# Mutations in an antibody Fv against Paenibacillus glutaredoxin

The target, glutaredoxin from Paenibacillus: MTDERVNEVSKRIEIFTDSGRFGDQFTERVKGAACPRCVITVYDAHQPEALETMRAKAEAYGVTILPSVAVDGHLVDMDSLQQGTIRKGLNPC

The starting Fv, with VH and VL each numbered sequentially: VH: EVQLVQSGAEVKKPGSSVKVSCKASGYTFTSHYMHWVRQAPGQGLEWIGEIYPALNLPKYNQKFKDRATLTVDKSTSTAYMELSSLRSEDTAVYYCARGAHGTLLPIMDVWGQGTLVTVSS VL: DIQMTQSPSSVSASVGDRVTITCKASQSIRDSLAWYQQKPGKSPKLLIYKANNLQSGVPSRFSDSGSGTDFTLTISSLQPEDFATYFCQQLYTSPLTFGGGTKVEIK

The two are predicted to dock like this:
């Protein structure tokens, strides 16, 4: 098996959510689509200890709606995510 | 400029279903949650649920989850709320309301005009 | 579900009066609260959210305060157009529950 990973770079996937409003379904969908090498961070507005970090990251990335996903610091177009095309982008490995 | 225009009043018999439409204009439909809220005559407001049009992802108040269905048609920028197995206590004005953009909170900054649904024998 | 208890259910007041409406959550909602105004036969209108964020076009005589479980909406000097019913709503946990409303009437 050739090492296809030379062309694949692990991604930093940052999930912005609120488990009190949305449960875990979206977060689990993103985790299931991510490649094994991706680093996944979940910012949950329902968790008090993460709230200041989440707000700072959301402002830096321009997050205006929850749930949202950023890949390497860039927000994913949520319409594209629904269409399934962006699944390849979330799992470039 | 931003408008939510709802379908007209309906009179329904117990046990039937109703489907209320909410046509959005003046903004990017898929970028905002759409909420549904009802108000029985002389009563307070009751949240039915929300839908995120980009993902076609509804979330329901548990009270309504077995009878309510939230859908969208992206091509017409229209949200729908269907309520089945109607009872007399479902007599209410039904509102759609847009979730605000840029606050991270689901505040309802624009409301439709309301649709009166009357359920009577 | 988080219950929102709003009081009083009604208040009679005169133009120029200071009116205070309270809203209590059955558990902490932090600052995740919005207030709406509804006039008879009309849709609700967003006034204020997240303690002190006035919606565009809302007069500065409207203010709110509180965090955790206890919240207050204040109208500092009541105007004729302020006679309406006011609702709080918690935005912290689904279902996004409303208070029972407070009707502000002319004395």
């Amino acid at each position: 098996m050739t090492d296809e990973r030379v062309n694949e770079v692990s991604k930093r996937i940052e999930i912005f959510t609120d488990s009190g409003r949305f449960g875990d379904q979206f977060t689990e969908r993103v985790k299931g689509a991510a490649c094994p090498r991706c680093v996944i961070t979940v910012y949950d507005a329902h968790q008090p200890e993460a709230l200041e970090t989440m707000r700072a990251k959301a402002e830096a990335y321009g997050v205006t709606i929850l749930p949202s996903v950023a890949v390497d610091g860039h927000l994913v177009d949520m319409d594209s995510l629904q269409q399934g095309t962006i699944r390849k982008g979330l799992n470039p490995c | 400029e931003v408008q939510l225009v709802q379908s007209g009043a309906e009179v329904k018999k117990p046990g039937s279903s109703v489907k209320v439409s909410c046509k959005a204009s003046g903004y990017t439909f898929t970028s905002h949650y759409m909420h549904w809220v009802r108000q029985a005559p002389g009563q307070g407001l009751e949240w039915i649920g929300e839908i995120y049009p980009a993902l076609n992802l509804p979330k329901y108040n548990q009270k309504f989850k077995d009878r309510a269905t939230l859908t969208v048609d992206k091509s017409t920028s229209t949200a729908y709320m269907e309520l089945s197995s109607l009872r007399s206590e479902d007599t209410a004005v039904y509102y759609c309301a847009r979730g605000a953009h840029g606050t991270l909170l689901p505040i309802m900054d624009v409301w439709g005009q309301g649709t009166l649904v009357t359920v009577s024998s | 579900d988080i219950q929102m208890t709003q009081s009083p259910s009604s208040v009679s007041a005169s133009v120029g009066d200071r009116v205070t409406i309270t809203c209590k959550a059955s558990q902490s909602i932090r600052d995740s609260l919005a207030w709406y105004q509804q006039k008879p036969g009309k849709s609700p209108k967003l006034l204020i959210y997240k303690a002190n964020n006035l919606q565009s076009g809302v007069p500065s005589r409207f203010s709110d305060s509180g965090s955790g479980t206890d919240f207050t909406l204040t109208i500092s000097s009541l105007q004729p157009e302020d006679f309406a019913t006011y609702f709080c709503q918690q935005l912290y946990t689904s279902p996004l529950t409303f208070g029972g409303g407070t009707k502000v009437e002319i004395k």

All structures and binding effects described here were predicted by computation, and none was measured.

## VL serine 94 to arginine

With the starting Fv as the template, mutating VL serine 94 to arginine gave a large predicted loss. In CDR-L3, the serine had made a backbone-to-backbone hydrogen bond with target Gly20 and had also bonded to the backbone of target Arg21. The mutant could not be placed reliably on the target. A long, positive side chain probably fitted poorly so close to the target's backbone and its arginine.

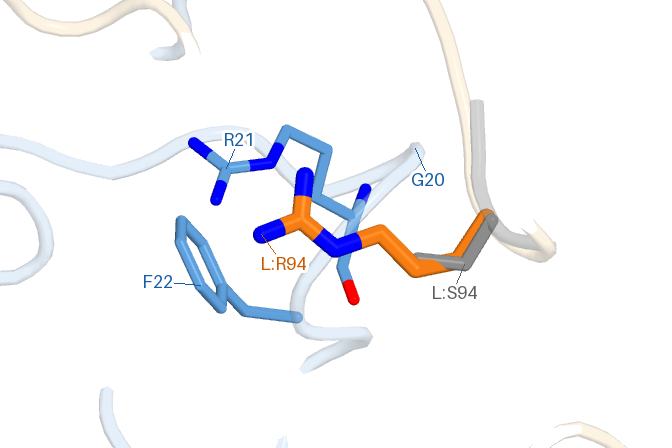
VL serine 94 (gray) to arginine (orange), overlaid on the template's pose, with target Gly20, Arg21 and Phe22 in blue. Here and below, any dashes link polar atoms that lie close in one sampled model; the text follows the consensus of the predictions, so the two can differ.

## VH glutamate 50 to tyrosine

Computed binding went down when VH glutamate 50 became tyrosine. This CDR-H2 glutamate had formed a salt bridge with target Arg21, which a neutral ring could not replace. Losing the charge pair was the likely cause, although the mutant's binding geometry remained uncertain.

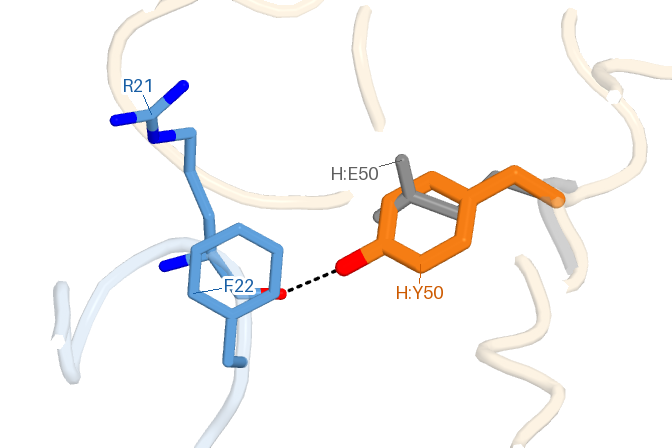
VH glutamate 50 to tyrosine, with target Arg21 and Phe22.

## VH glycine 102 to asparagine

Changing VH glycine 102 to asparagine in CDR-H3 left predicted binding about level, and the template kept glycine. Its backbone had hydrogen-bonded to the backbone of target Thr64, whereas asparagine only grazed that residue. The contacts did not explain why losing the bond cost so little.

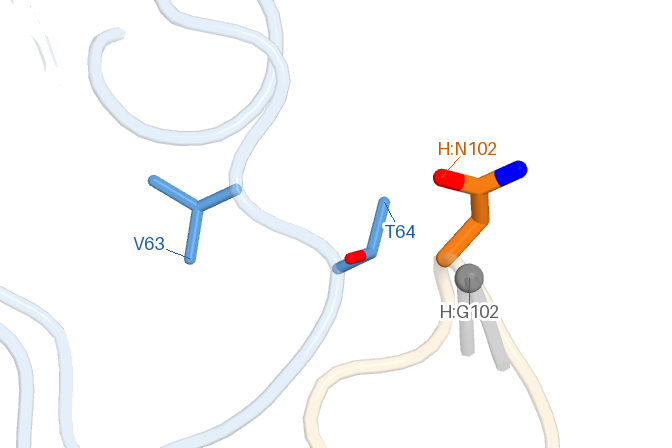
VH glycine 102 to asparagine, beside target Val63 and Thr64.

## VL leucine 91 to isoleucine

The VL leucine 91 to isoleucine mutant came out behind in the prediction. The leucine had no consistent contact with the target, and the mutant had no dependable placement. Moving the side-chain branch closer to the backbone may have disturbed the shape of CDR-L3, an indirect effect that the contacts could not confirm.

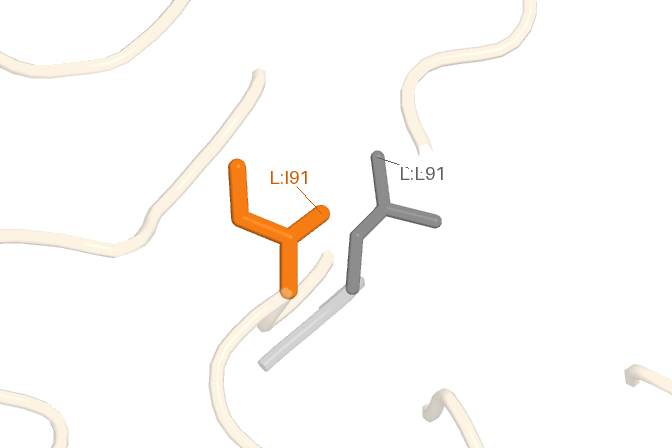
VL leucine 91 to isoleucine, with no target residue near enough to draw.

## VH serine 31 to tyrosine

Mutating VH serine 31 to tyrosine made no appreciable difference to computed binding and was not carried forward. Both residues merely brushed target Ile65 from CDR-H1, so the added ring apparently found no useful surface to cover.

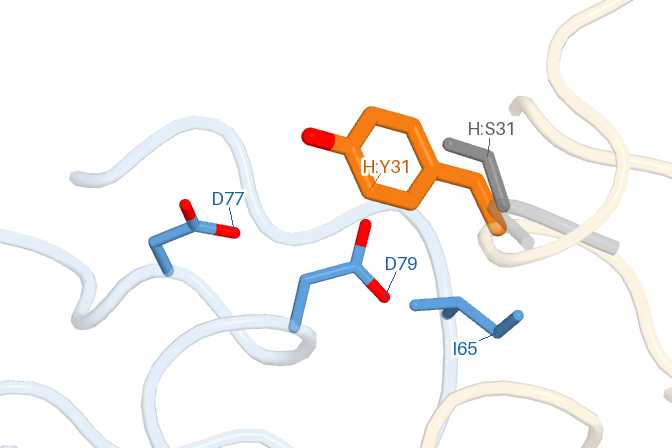
VH serine 31 to tyrosine, with target Ile65, Asp77 and Asp79.

## VH histidine 101 to arginine

VH histidine 101 to arginine was predicted to stabilize the complex, and this mutant became the template. The CDR-H3 histidine had rested against target Thr64. Arginine kept that contact, added a hydrogen bond to Thr64 and reached target Ile65, although VH Leu55 lost its packing against target Gln82. Arginine plausibly suited this target loop by offering a polar tip to the threonine and a hydrocarbon stem to the isoleucine.

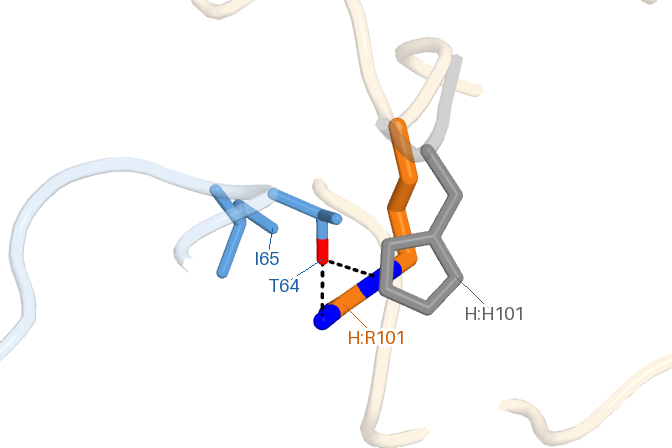
VH histidine 101 to arginine, with target Thr64 and Ile65.

## VH histidine 32 to valine

On the new template, VH histidine 32 to valine brought a predicted loss. Either residue made only glancing contact with target Ile65, and the differences lay elsewhere. VH Arg101 lost its hydrogen bond to target Thr64 and its packing against Ile65, while VH Ala54 came away from target Met78. This suggested that the CDR-H1 histidine helped position the neighbouring loops.

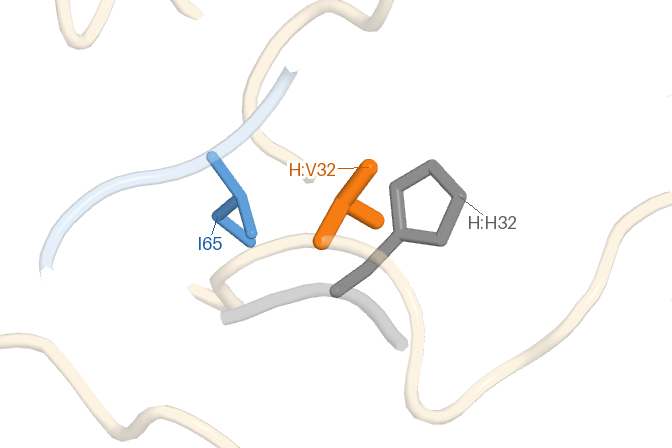
VH histidine 32 to valine, near target Ile65.

## VL arginine 30 to tyrosine

Computed binding went up with VL arginine 30 to tyrosine, which joined VH Arg101 in the template. The CDR-L1 arginine had lain against target Pro48 and hydrogen-bonded to the backbone of target Ala45 and His46. Tyrosine kept only the proline contact, but VL Tyr92 gained hydrogen bonds with His46.

Meanwhile, VH Ala54 lost contact with target Met78, as did VH Leu104 with target Val63 and Thr64. Aromatic rings often sit well against proline, and that pairing, together with the new bonds, may have outweighed the losses.

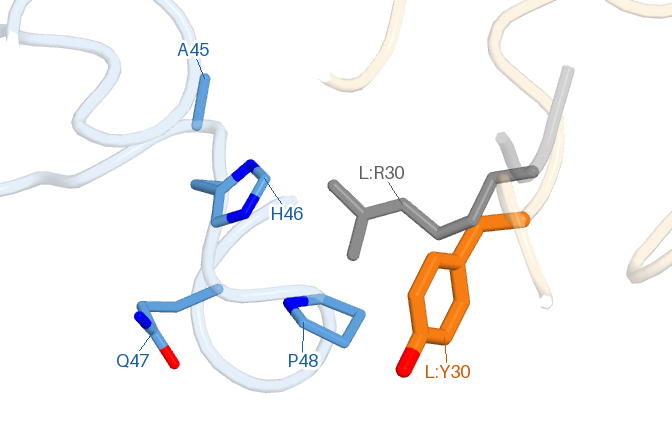
VL arginine 30 to tyrosine, with target Ala45, His46, Gln47 and Pro48.

## VH proline 106 to glutamate

The VH proline 106 to glutamate mutant was predicted to bind far more weakly. The CDR-H3 proline had pressed against target Arg21, but glutamate hardly reached it and formed no salt bridge. New contacts from VH Tyr52 and Ala54 to target Met78, and a hydrogen bond from VL Thr93 to the backbone of target Gly20, did not compensate. Proline's rigidity may have mattered, and another acid may have been unwelcome where VH Glu50 already paired with the arginine.

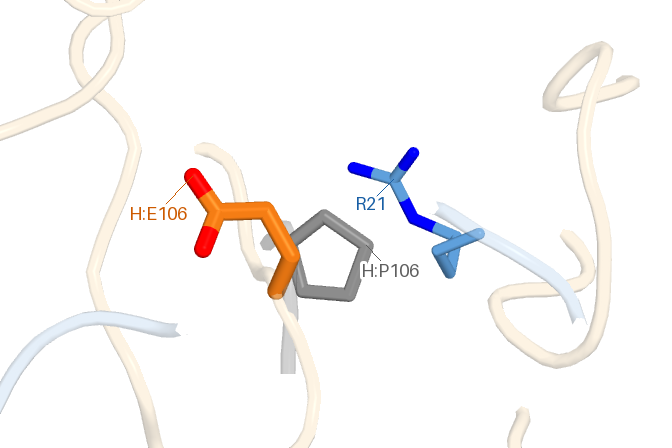
VH proline 106 to glutamate, beside target Arg21.

## VH leucine 104 to tyrosine

Mutating VH leucine 104 to tyrosine sent computed binding sharply down. The CDR-H3 leucine had sat against target Leu66, and tyrosine retained that contact while extending to Met54, Arg55 and Ala58 of the target. The wider contact did not account for the loss. Possibly the rigid ring fitted the space less well than leucine, or its hydroxyl was buried without a partner.

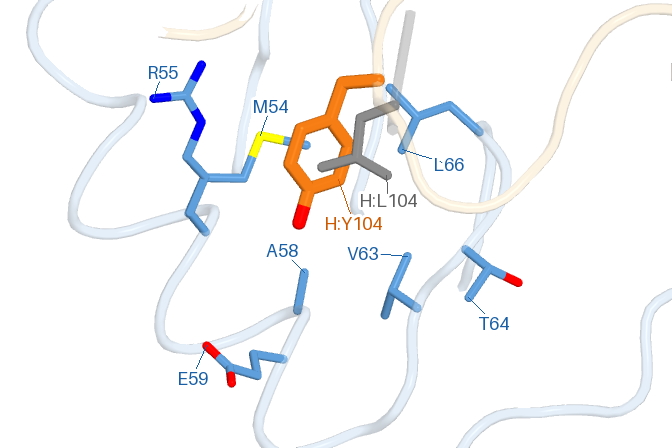
VH leucine 104 to tyrosine, among target residues including Met54, Arg55, Ala58 and Leu66.

## VL tyrosine 92 to serine

VL tyrosine 92 to serine was predicted to destabilize the complex. The CDR-L3 tyrosine had leaned on target His46 and hydrogen-bonded with it through both backbone and side chain. Serine only skimmed target Asp18, Gly20, Arg21 and His46. VH Leu104 regained target Val63 and Thr64, and VL Ser94 settled against Arg21, but these gains apparently could not make up for the missing ring.

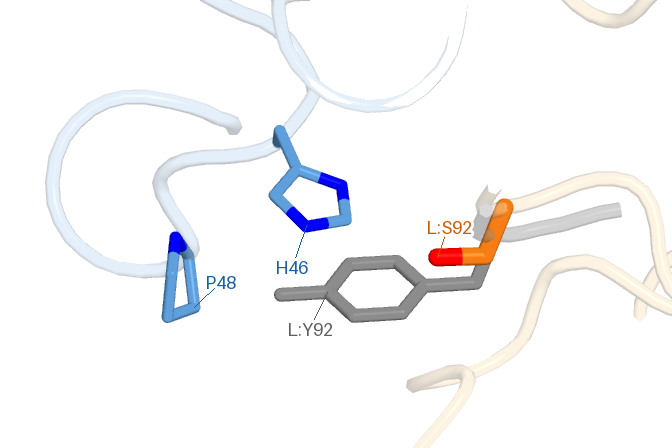
VL tyrosine 92 to serine, with target His46 and Pro48.

## VL tyrosine 30 to tryptophan

A predicted loss followed the mutation of VL tyrosine 30 to tryptophan. Both rings lay against target Pro48, so the contacts offered no explanation. Since tyrosine also ranked above arginine, the position seemed to favor a ring of moderate size over bulk alone.

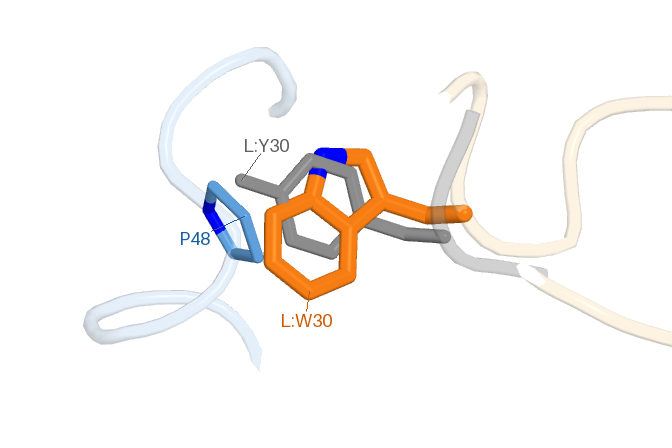
VL tyrosine 30 to tryptophan, next to target Pro48.

## VL tyrosine 92 to phenylalanine

The VL tyrosine 92 to phenylalanine mutant came out roughly even in the prediction, so tyrosine stayed. Phenylalanine kept the packing against target His46 and the hydrogen bond from its own backbone, losing the hydroxyl's bond to the His46 backbone. VH Leu104 also picked up target Val63. Taken with the serine mutant, this implied that the ring mattered more than the hydroxyl.

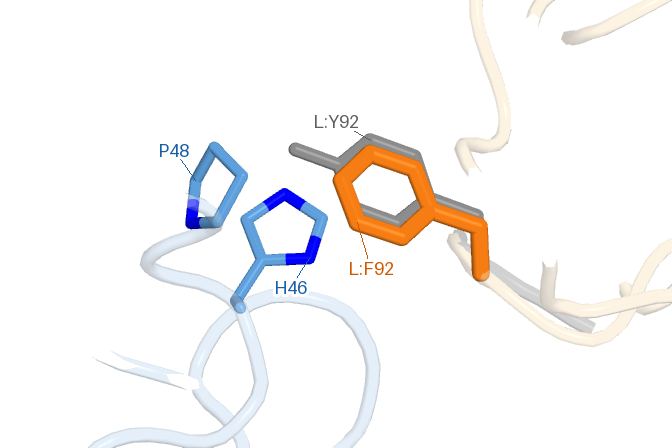
VL tyrosine 92 to phenylalanine, with target His46 and Pro48.

## VH leucine 104 to threonine

With VH leucine 104 changed to threonine, the mutant fell far behind in the prediction. Leucine had supplied a nonpolar contact with target Leu66, while the shorter, more polar threonine left the Fv without a well-defined position. As tyrosine had also given a large predicted loss, the site appeared to need both leucine's shape and its nonpolar character.

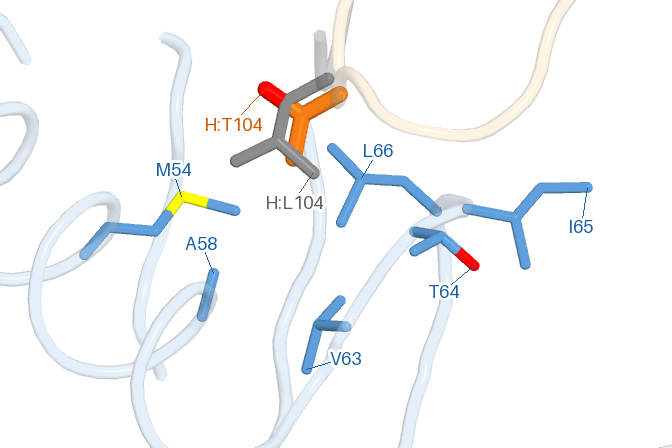
VH leucine 104 to threonine, with target Met54, Ala58 and Val63 through Leu66.

## VH proline 58 to isoleucine

VH proline 58 to isoleucine yielded a predicted gain and was added to the template. The proline had made no lasting target contact, and isoleucine itself only brushed target Gln25. Elsewhere in CDR-H2, however, VH Leu57 gained packing against target Phe22 and Gln25, and the backbone of VH Leu55 hydrogen-bonded to target Arg29. Removing proline's backbone constraint may have let the loop settle against this target helix.

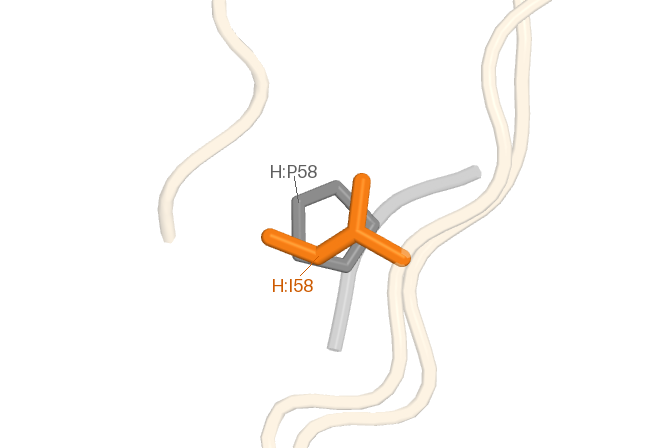
VH proline 58 to isoleucine, with no target residue close enough to be shown.

## VH leucine 55 to aspartate

The VH leucine 55 to aspartate mutant was predicted to bind more weakly and was not kept. The CDR-H2 leucine had nestled among target Phe26, Pro67, Met78 and Leu81, with its backbone bonded to target Arg29. Aspartate exchanged these for packing and a backbone hydrogen bond with target Gln82. VH Tyr33, Tyr52 and Leu57 also lost their packing against target Leu66, Pro67 and Gln25, respectively. The cost of burying a charge probably kept aspartate out of the hydrophobic patch.

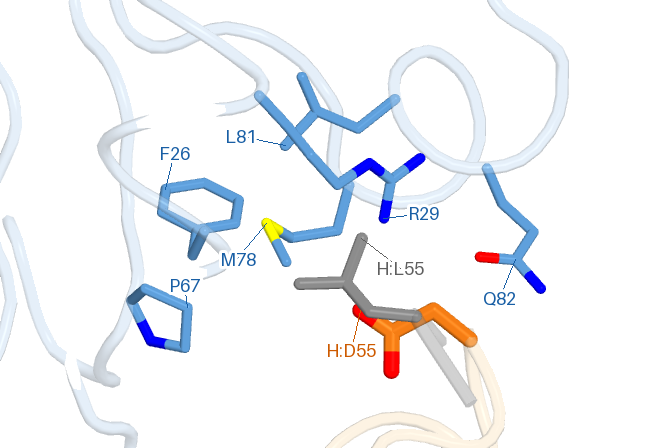
VH leucine 55 to aspartate, with target Phe26, Arg29, Pro67, Met78, Leu81 and Gln82.

## VH Ile58, VH Arg101 and VL Tyr30 together

The best design overall combined VH histidine 101 to arginine, VL arginine 30 to tyrosine and VH proline 58 to isoleucine. It was predicted to bind far more tightly than the starting Fv, and its interface was modelled with confidence.

Its sequence: VH: EVQLVQSGAEVKKPGSSVKVSCKASGYTFTSHYMHWVRQAPGQGLEWIGEIYPALNLIKYNQKFKDRATLTVDKSTSTAYMELSSLRSEDTAVYYCARGARGTLLPIMDVWGQGTLVTVSS VL: DIQMTQSPSSVSASVGDRVTITCKASQSIYDSLAWYQQKPGKSPKLLIYKANNLQSGVPSRFSDSGSGTDFTLTISSLQPEDFATYFCQQLYTSPLTFGGGTKVEIK

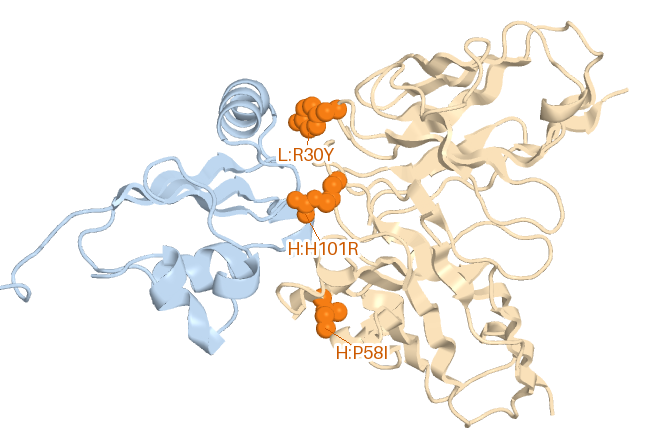
The whole final complex, with the target in pale blue, the Fv in pale orange and the side chains that differ from the start as orange spheres.

## What the predictions favored against this target

The predictions favored leucine on the target's hydrophobic surfaces. VH Leu55 covered target Phe26, Pro67, Met78 and Leu81, while VH Leu104 lay along the target loop from Val63 to Leu66. That loop also took hydrogen bonds from VH Arg101, Gly102 and Tyr33. Isoleucine was preferred to proline at VH 58, apparently because it helped VH Leu57 reach target Phe22 and Gln25. VH Tyr33, Tyr52 and Leu57 were never mutated, so their importance rested on modelled contacts alone.

Around target Gly20 and Arg21, the preferred arrangement was an acid at VH 50, proline at VH 106 and a small residue, serine, at VL 94. Target His46 and Pro48 were best met by aromatic rings: tyrosine or phenylalanine at VL 92, and tyrosine at VL 30.

The predictions argued against acids at VH 55 and 106, arginine at VL 94, tyrosine at VH 50, tyrosine or threonine at VH 104, serine at VL 92 and tryptophan at VL 30. They also favored keeping VH His32 and VL Leu91, where mutations lowered computed binding even though neither residue made much contact with the target.